Fitting a nanobody to a Kaistia ABC transporter ATP-binding protein

A protein surface that mixes hydrocarbon, charge and exposed backbone poses a chemical problem: a binder gains by covering the greasy parts, but pays for each polar group it takes from water without supplying a partner. Here a 119-residue nanobody faces such a site on an ABC transporter ATP-binding protein from Kaistia.

The target sequence, possibly one domain of the protein: MGATASADRDSLPEVTSETGGRLSVVTRPSAEGFNPLDLMAASLSSCIVLSVQIAARGEGWLDQIDRVNVRVIPEKADEAPSRVARFVTTVTIDGPLDAAKKAQLIEAAETICTVSNTLRAGAEIEAG

The starting nanobody: QVQLVESGGGLVQPGGSLRLSCAASGSISNFFTTGWYRQAPGEQRESVASMGMLGTTYYADSVKGRFTISRDNAKNTVALQMNSLKPEDTAVYYCHALGLALFSEKNYWGQGTQVTVSS

Folding the sequences together gives this model.
């Protein structure tokens, strides 16, 4: 588990995961691809998807779900230092599961999601 | 590190009651499923009762109406109230939890507590 980003002088970063995943990084918000804030949003959105699925499996409701959709929009802070002030999440669940249970799964996913918990608590960054 | 410790087992007469308790060393609100399995000598371990993190319960047909699972998140305990006990309920009862470890599901088991129903 982990990732390495590297770039030659004046090149954009290439990222590889310890398990062999690869992606390229772009710098402009409107450029096609993933910028570093998109990667934060991708991490959070994918973690929420998985967390909804896990919660649904625990309740025995997974067969009543066709799709989990999660959109995450980072909003930058107005003040220094440069940071994301909030992540706005939109979670929808397609399928025959009734609406009250869908809402319960969404709430449960927020307690399960490691990325969400880490962002809320803040983590130390330590030089190795 | 999560540890599950059962208590409350013992010897009881048919028709009697027992209450099993399972204490977790970590917060049980982080588990998707908590519950109880049992295993009689020479048999496979079977699910007896379980509860999802949202409170949805499951009971094996053989115990419906007699057993009640409950959870106290503040005390980190899961309990099984067993009423109208029968000799066929004799088994080792295991506390079970299903949680997340690094985005993977992980099963946690207690050491087991013996329940014996006989005259």
């Amino acid at each position: 588990m982990g990732a390495t980003a590297s770039a030659d002088r004046d090149s954009l970063p290439e990222v590889t995961s310890e398990t062999g995943g690869r992606l390229s990084v772009v710098t402009r918000p409107s450029a096609e691809g993933f910028n570093p804030l998109d990667l934060m949003a991708a991490s959070l959105s994918s973690c929420i998807v998985l967390s909804v699925q896990i919660a649904a499996r625990g309740e025995g409701w997974l067969d009543q779900i066709d799709r989990v959709n999660v959109r995450v929009i980072p909003e930058k802070a107005d003040e220094a230092p440069s940071r994301v002030a909030r992540f706005v999440t939109t979670v929808t669940i397609d399928g025959p599961l009734d609406a009250a249970k869908k809402a319960q799964l969404i709430e449960a996913a927020e307690t399960i999601c490691t990325v969400s918990n880490t962002l809320r608590a803040g983590a130390e960054i330590e030089a190795g | 590190q999560v540890q599950l410790v059962e208590s409350g087992g013992g010897l009881v007469q048919p028709g009697g009651s027992l209450r099993l308790s399972c204490a977790a060393s970590g917060s049980i609100s982080n588990f998707f499923t908590t519950g109880w399995y049992r295993q009689a000598p020479g048999e496979q371990r079977e699910s007896v009762a379980s509860m999802g993190m949202l409170g949805t319960t499951y009971y094996a047909d053989s115990v419906k109406g007699r057993f009640t699972i409950s959870r106290d998140n503040a005390k980190n305990t899961v309990a099984l109230q067993m009423n109208s006990l029968k000799p066929e309920d004799t088994a080792v009862y295991y506390c079970h939890a299903l949680g997340l470890a690094l985005f993977s599901e992980k099963n946690y088991w207690g050491q087991g507590t013996q329940v014996t129903v006989s005259s």

All structures and binding effects here, however plausible, are computed rather than measured. Residues are numbered sequentially along each chain, not by an antibody scheme. Mutations are always in the nanobody, whose binding loops are CDR1, CDR2 and CDR3, and each variant is built on and compared with the best design so far.

Which way does affinity shift with tryptophan in place of Phe32 in CDR1 and isoleucine in place of Gly52 in CDR2?

Result: Sharply downward in the prediction, so the starting design stays. Phe32 rests against target Ile54 and Ile112, while Gly52 grazes target Gly58 and Glu59. The variant cannot be placed reliably on the target. Both mutations add bulk, so crowding is plausible.

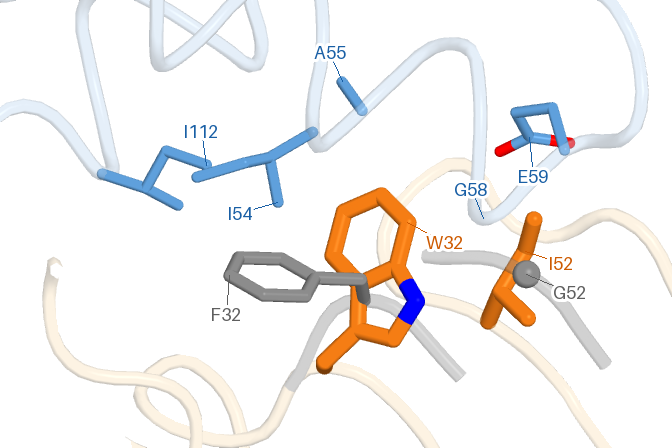
Tryptophan at 32 and isoleucine at 52 near target Ile54, Gly58, Glu59 and Ile112, with old side chains gray, new ones orange and target residues blue. Throughout, dashed lines are the polar contacts of just the one model drawn; the text goes by what most predictions agree on, which may be fewer bonds.

Is affinity enhanced by arginine in place of Leu54 in CDR2 and tyrosine in place of Leu100 in CDR3?

Result: No, predicted affinity is greatly diminished, and neither is kept. The binder's Leu54 nestles among target Glu59, Trp61, Gln104, Leu105 and Ala108, and Leu100 meets the target's Ile54. No dependable complex emerges, perhaps because arginine brings charge into a largely nonpolar patch.

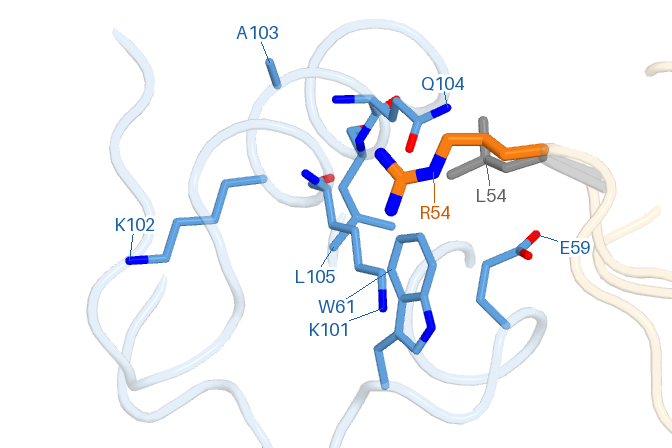
Arginine at 54, overlaid on the earlier pose, with target Glu59, Trp61, Gln104 and Leu105.

How would you characterise the effect of leucine in place of Phe32 and serine in place of Thr33, both in CDR1?

Result: Neutral, with predicted binding about the same, so the starting design stays. Leucine holds target Ile54 but loses Ile112, while serine sits more snugly against target Gly58 than threonine does. These small changes may offset each other.

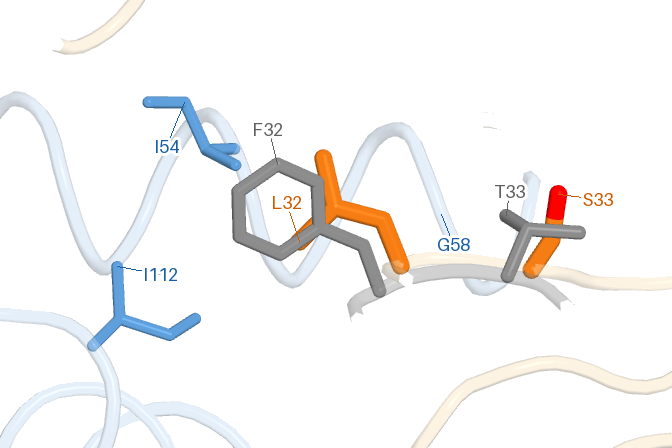
Leucine at 32 and serine at 33 with target Ile54, Gly58 and Ile112.

Where does affinity move with glutamine in place of Thr33, valine in place of Leu54 and isoleucine in place of Thr56?

Result: It is expected to drop steeply, and the variant is discarded. Thr56, in CDR2, hydrogen-bonds to target Glu59 through both backbone and side chain. Isoleucine lacks the hydroxyl and valine has less reach than leucine, but without a trustworthy structure the blame cannot be divided among the three.

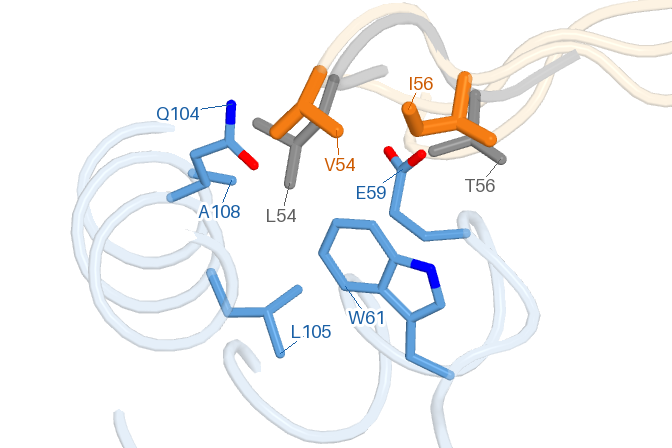
Valine at 54 and isoleucine at 56 with target Glu59, Trp61, Leu105 and Ala108.

Does affinity improve with aspartate in place of Thr33, asparagine in place of Met53 and lysine in place of Thr56?

Result: No, computed affinity is much lower, and none is retained. Met53, in CDR2, covers target Ala108 and Ile112 while its backbone bonds to target Glu59. The variant finds no convincing fit. Asparagine may cover that nonpolar surface poorly, and aspartate may repel the nearby glutamate.

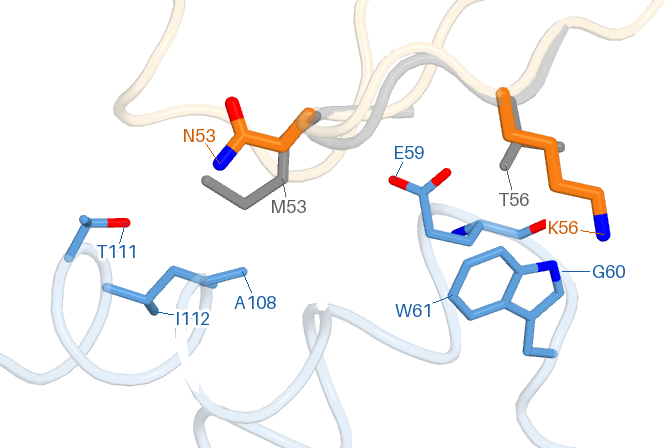
Asparagine at 53 and lysine at 56, overlaid on the earlier pose, with target Glu59, Ala108 and Ile112.

What happens to binding with proline in place of Gly52, proline in place of Thr56 and isoleucine in place of Leu102 in CDR3?

Result: Modelled binding suffers badly, so the starting design stands. Leu102 originally touches target Met1, but the variant's placement is uncertain. Proline restricts the backbone and lacks an amide hydrogen, so it could disrupt the CDR2 hydrogen bonds to target Glu59.

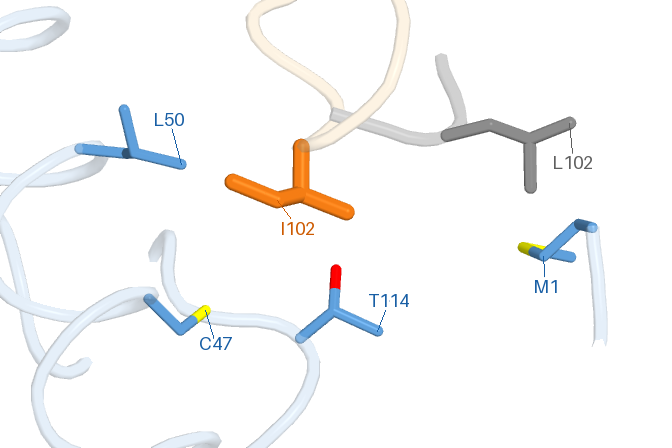
Isoleucine at 102, overlaid on the earlier pose, with target Met1, Cys47, Leu50 and Thr114.

In which direction does affinity go with alanine in place of Gly52 and, in CDR3, valine in place of Phe103 and histidine in place of Asn107?

Result: Upward in the prediction, and all three are carried forward. Alanine settles against target Glu59, suggesting that its methyl group fills a small gap. Position 103 trades faint contacts with target Cys47 and Val115 for one with Met1, and neither residue at 107 engages steadily. Elsewhere, Leu102 gains target Leu50, and the binder's Glu105 loses its salt bridge to target Arg57. No mutation can be credited alone.

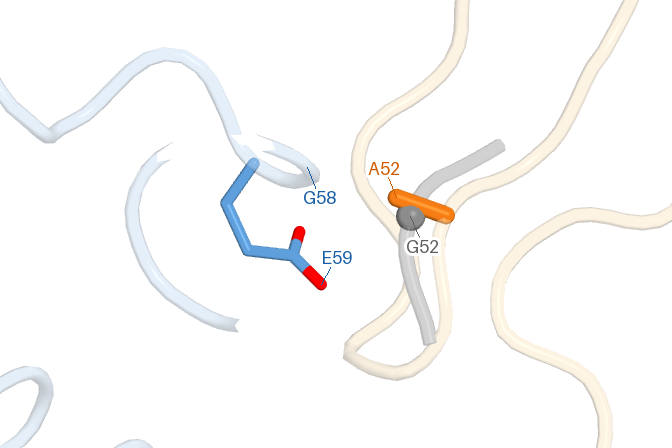
Alanine at 52 with target Gly58 and Glu59.

Does the variant with threonine in place of Phe32 and phenylalanine in place of Leu102 show enhanced affinity?

Result: No, predicted affinity is comparable, and neither is adopted. Threonine keeps target Ile54 but loses Gly58. Phe102 leaves target Leu50 for Met1 and Thr114, bonding to the latter through its own backbone. Leu100 gains target Ile112 and the Glu105 salt bridge returns, so gains and losses may balance.

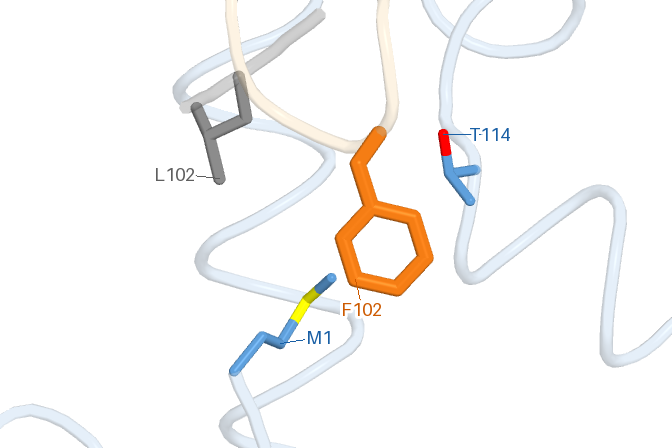
Phenylalanine at 102 with target Met1 and Thr114, the old binder overlaid on the new pose.

What is the effect of lysine in place of Asn30 in CDR1 and proline in place of Leu54?

Result: Strongly unfavourable for predicted binding, so both are dropped. Asn30 only brushes target Thr111, whereas Leu54 supplies broad packing and a backbone hydrogen bond to target Glu59. Proline could compromise both, though no reliable complex is available to confirm it.

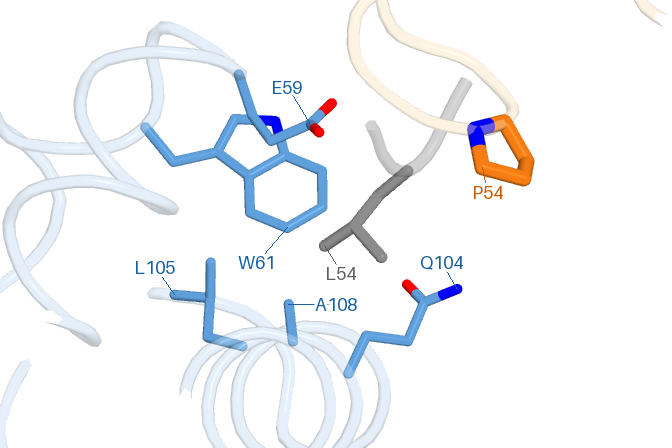
Proline at 54, overlaid on the earlier pose, with target Glu59, Trp61 and Leu105.

Which way does affinity move when lysine in place of Asn30 accompanies valine in place of Leu100?

Result: It is predicted to rise, making this the best design so far. Lysine, like asparagine, skims target Thr111. Valine exchanges firm contact with target Ile54 for light touches on Ile54, Thr111 and Ile112, while the backbone of the binder's Leu102 gains a hydrogen bond to target Thr114. A smaller residue may let CDR3 settle. Lysine's presence here also points to proline as the previous variant's problem.

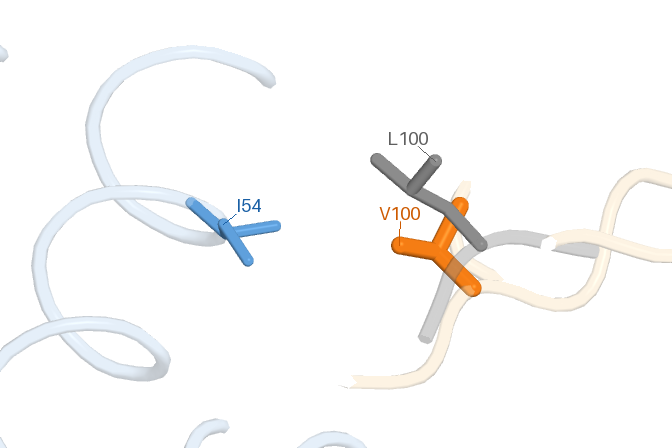
Valine at 100 with target Ile54.

Is affinity enhanced by arginine in place of Phe32 and isoleucine in place of Leu54?

Result: No, computed affinity is diminished, and neither stays. Isoleucine preserves leucine's contacts and adds target Ala108. Arginine keeps target Ile54 and Gly58 but loses Ile112 and approaches the like charge of target Arg57. Leu102 also loses its hydrogen bonds to target Ile112 and Thr114. Repulsion and lost bonds may outweigh new packing by Lys30, Met53 and Val100.

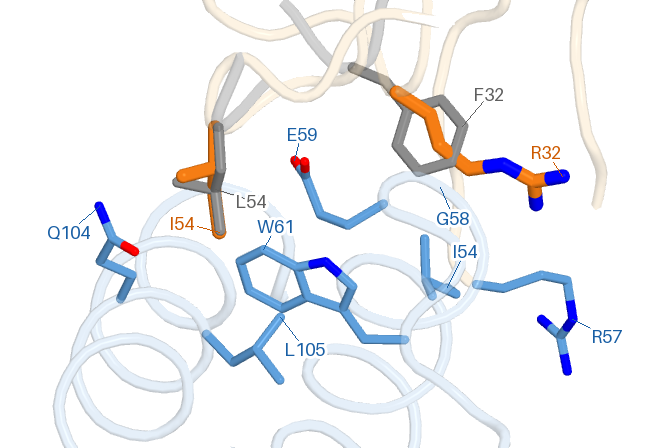
Isoleucine at 54 and arginine at 32 with target Ile54, Arg57, Glu59 and Trp61.

How does binding respond to threonine in place of Ala52 and arginine in place of Thr56?

Result: Unfavourably in the prediction, so the pair is set aside. Thr52 adds a hydrogen bond to target Glu59, and Arg56 forms a salt bridge with that glutamate and reaches target Trp61. However, the backbone at 56 no longer bonds to the glutamate, Leu54 loses target Leu105, and Leu102 leaves target Cys47 and Leu50. Added polar contacts apparently need not repay lost packing.

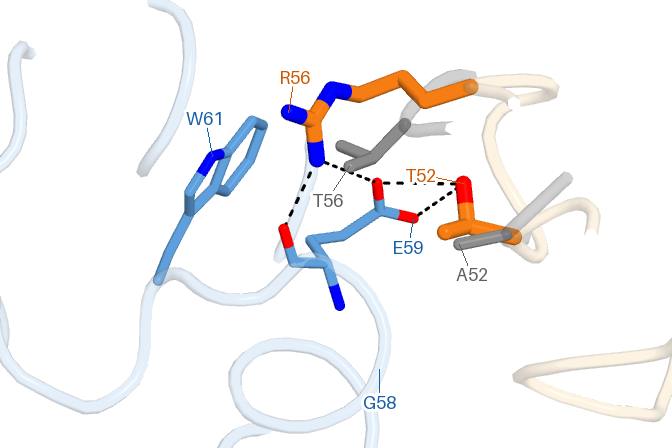
Arginine at 56 and threonine at 52 with target Gly58, Glu59 and Trp61.

Where does affinity go with histidine in place of Phe32, glutamate in place of Leu54 and serine in place of Val100?

Result: Far downward in the prediction, and all are discarded. No credible arrangement is found. Each mutation makes a nonpolar side chain polar, probably weakening coverage of target Ile54, Trp61 and Ile112, and the new glutamate could repel target Glu59.

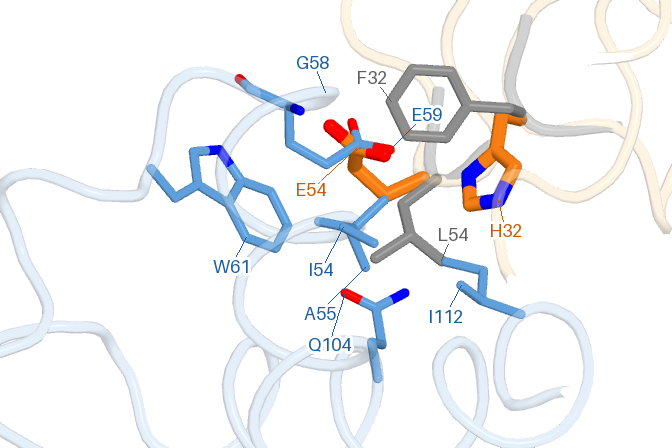
Glutamate at 54 and histidine at 32, overlaid on the earlier pose, with target Ile54, Glu59, Trp61 and Ile112.

Does affinity improve with tyrosine in place of Phe32 and threonine in place of Ala101 in CDR3?

Result: Yes, predicted affinity is enhanced, and both join the best design so far. Tyrosine gives up target Ile112 but still lies against target Ile54 and Gly58, and now hydrogen-bonds to their backbone. Thr101 adds glancing contacts with target Thr111 and Asn117. The tyrosine hydroxyl is an appealing explanation, although it is not tested alone.

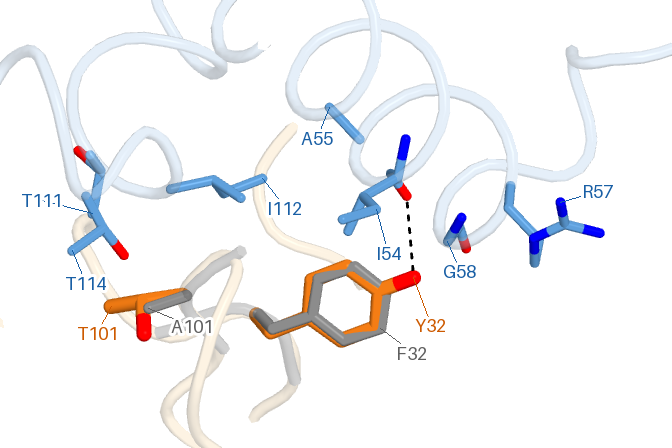
Tyrosine at 32 and threonine at 101 with target Ile54, Gly58, Ile112 and Thr114.

How would you characterise the effect of phenylalanine in place of Ala52 and isoleucine in place of Thr56?

Result: Very unfavourable for modelled binding, and neither is kept. Position 52 shifts its contact from target Glu59 to Gly58. Ile56 still touches the glutamate but makes neither of threonine's hydrogen bonds, which may leave that charge short of partners.

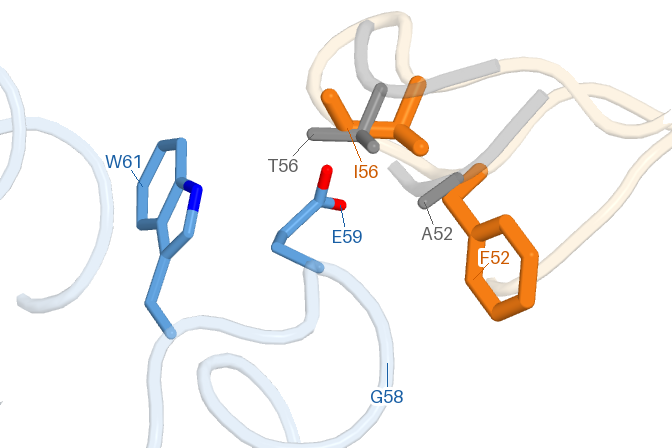
Isoleucine at 56 and phenylalanine at 52 with target Gly58, Glu59 and Trp61.

Which way does affinity shift with phenylalanine in place of Tyr32 and glutamine in place of Leu102?

Result: It is expected to drop, so tyrosine and leucine remain. Phenylalanine keeps the ring contacts without the hydrogen bonds. Glutamine bonds to target Cys47, Ser51 and Thr114, but forfeits leucine's contact with target Leu50 and its backbone pairing with target Ile112. The new bonds seem insufficient to cover these losses.

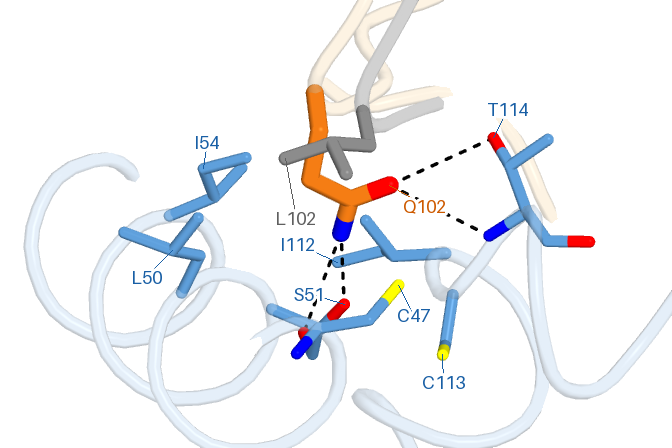
Glutamine at 102 with target Cys47, Leu50, Ser51 and Thr114.

Is affinity enhanced by tryptophan in place of Tyr32, lysine in place of Tyr58 in CDR2 and tryptophan in place of Val100?

Result: No, predicted affinity is greatly diminished, and none is adopted. Trp32 touches target Ile54, Ala55 and Ile112 without tyrosine's hydrogen bonds. The binder's Tyr58 bonds to the backbone of target Gly58 and Glu59, whereas lysine finds no lasting partner. Trp100 leans on target Arg57, and Leu102 loses its backbone bonds, suggesting that bulk displaces CDR3.

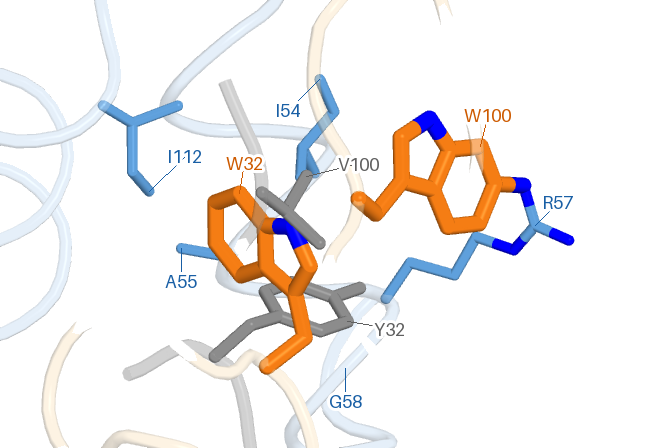
Tryptophans at 32 and 100 with target Ile54, Ala55, Arg57 and Ile112.

The best design overall carries Lys30, Tyr32, Ala52, Val100, Thr101, Val103 and His107. It is predicted to bind far better than the start, with moderate confidence in the modelled interface.

Its sequence: QVQLVESGGGLVQPGGSLRLSCAASGSISKFYTTGWYRQAPGEQRESVASMAMLGTTYYADSVKGRFTISRDNAKNTVALQMNSLKPEDTAVYYCHALGVTLVSEKHYWGQGTQVTVSS

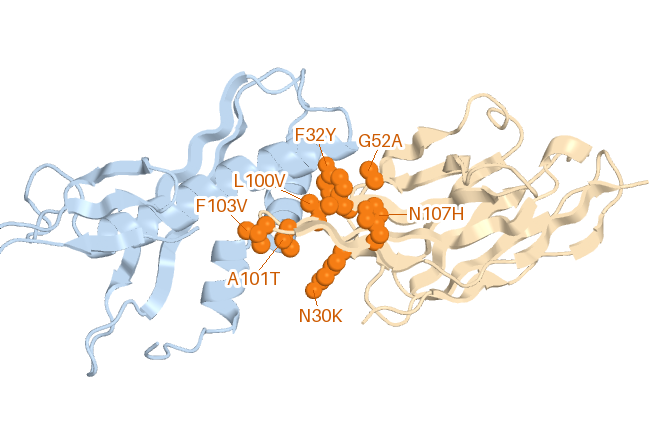
The final complex, with the target pale blue, the nanobody pale orange and side chains that differ from the start as orange spheres.

What, then, does this target want? The predictions favour a CDR2 that surrounds target Glu59 with hydrogen bonds from the backbones of Met53, Leu54 and Thr56 and from the Thr56 hydroxyl, with Tyr58 bonding to the adjoining target backbone. They favour a small residue such as alanine at 52, methionine at 53 against target Ala108, and leucine at 54 beside target Trp61 and Leu105.

At 32, they favour tyrosine, which both covers target Ile54 and bonds to backbone, although variants with leucine or threonine match those with phenylalanine. In CDR3, they favour compact valine at 100, Val103 against target Thr114, and leucine at 102, whose side chain meets target Cys47 and Leu50 while its backbone bonds to target Ile112 and Thr114.

The predictions discourage proline in CDR2, anything larger than alanine at 52, charge at 54, replacement of Thr56, tryptophan or arginine at 32, and large aromatics at 100. Because every variant combines mutations, these preferences for individual positions remain inferences.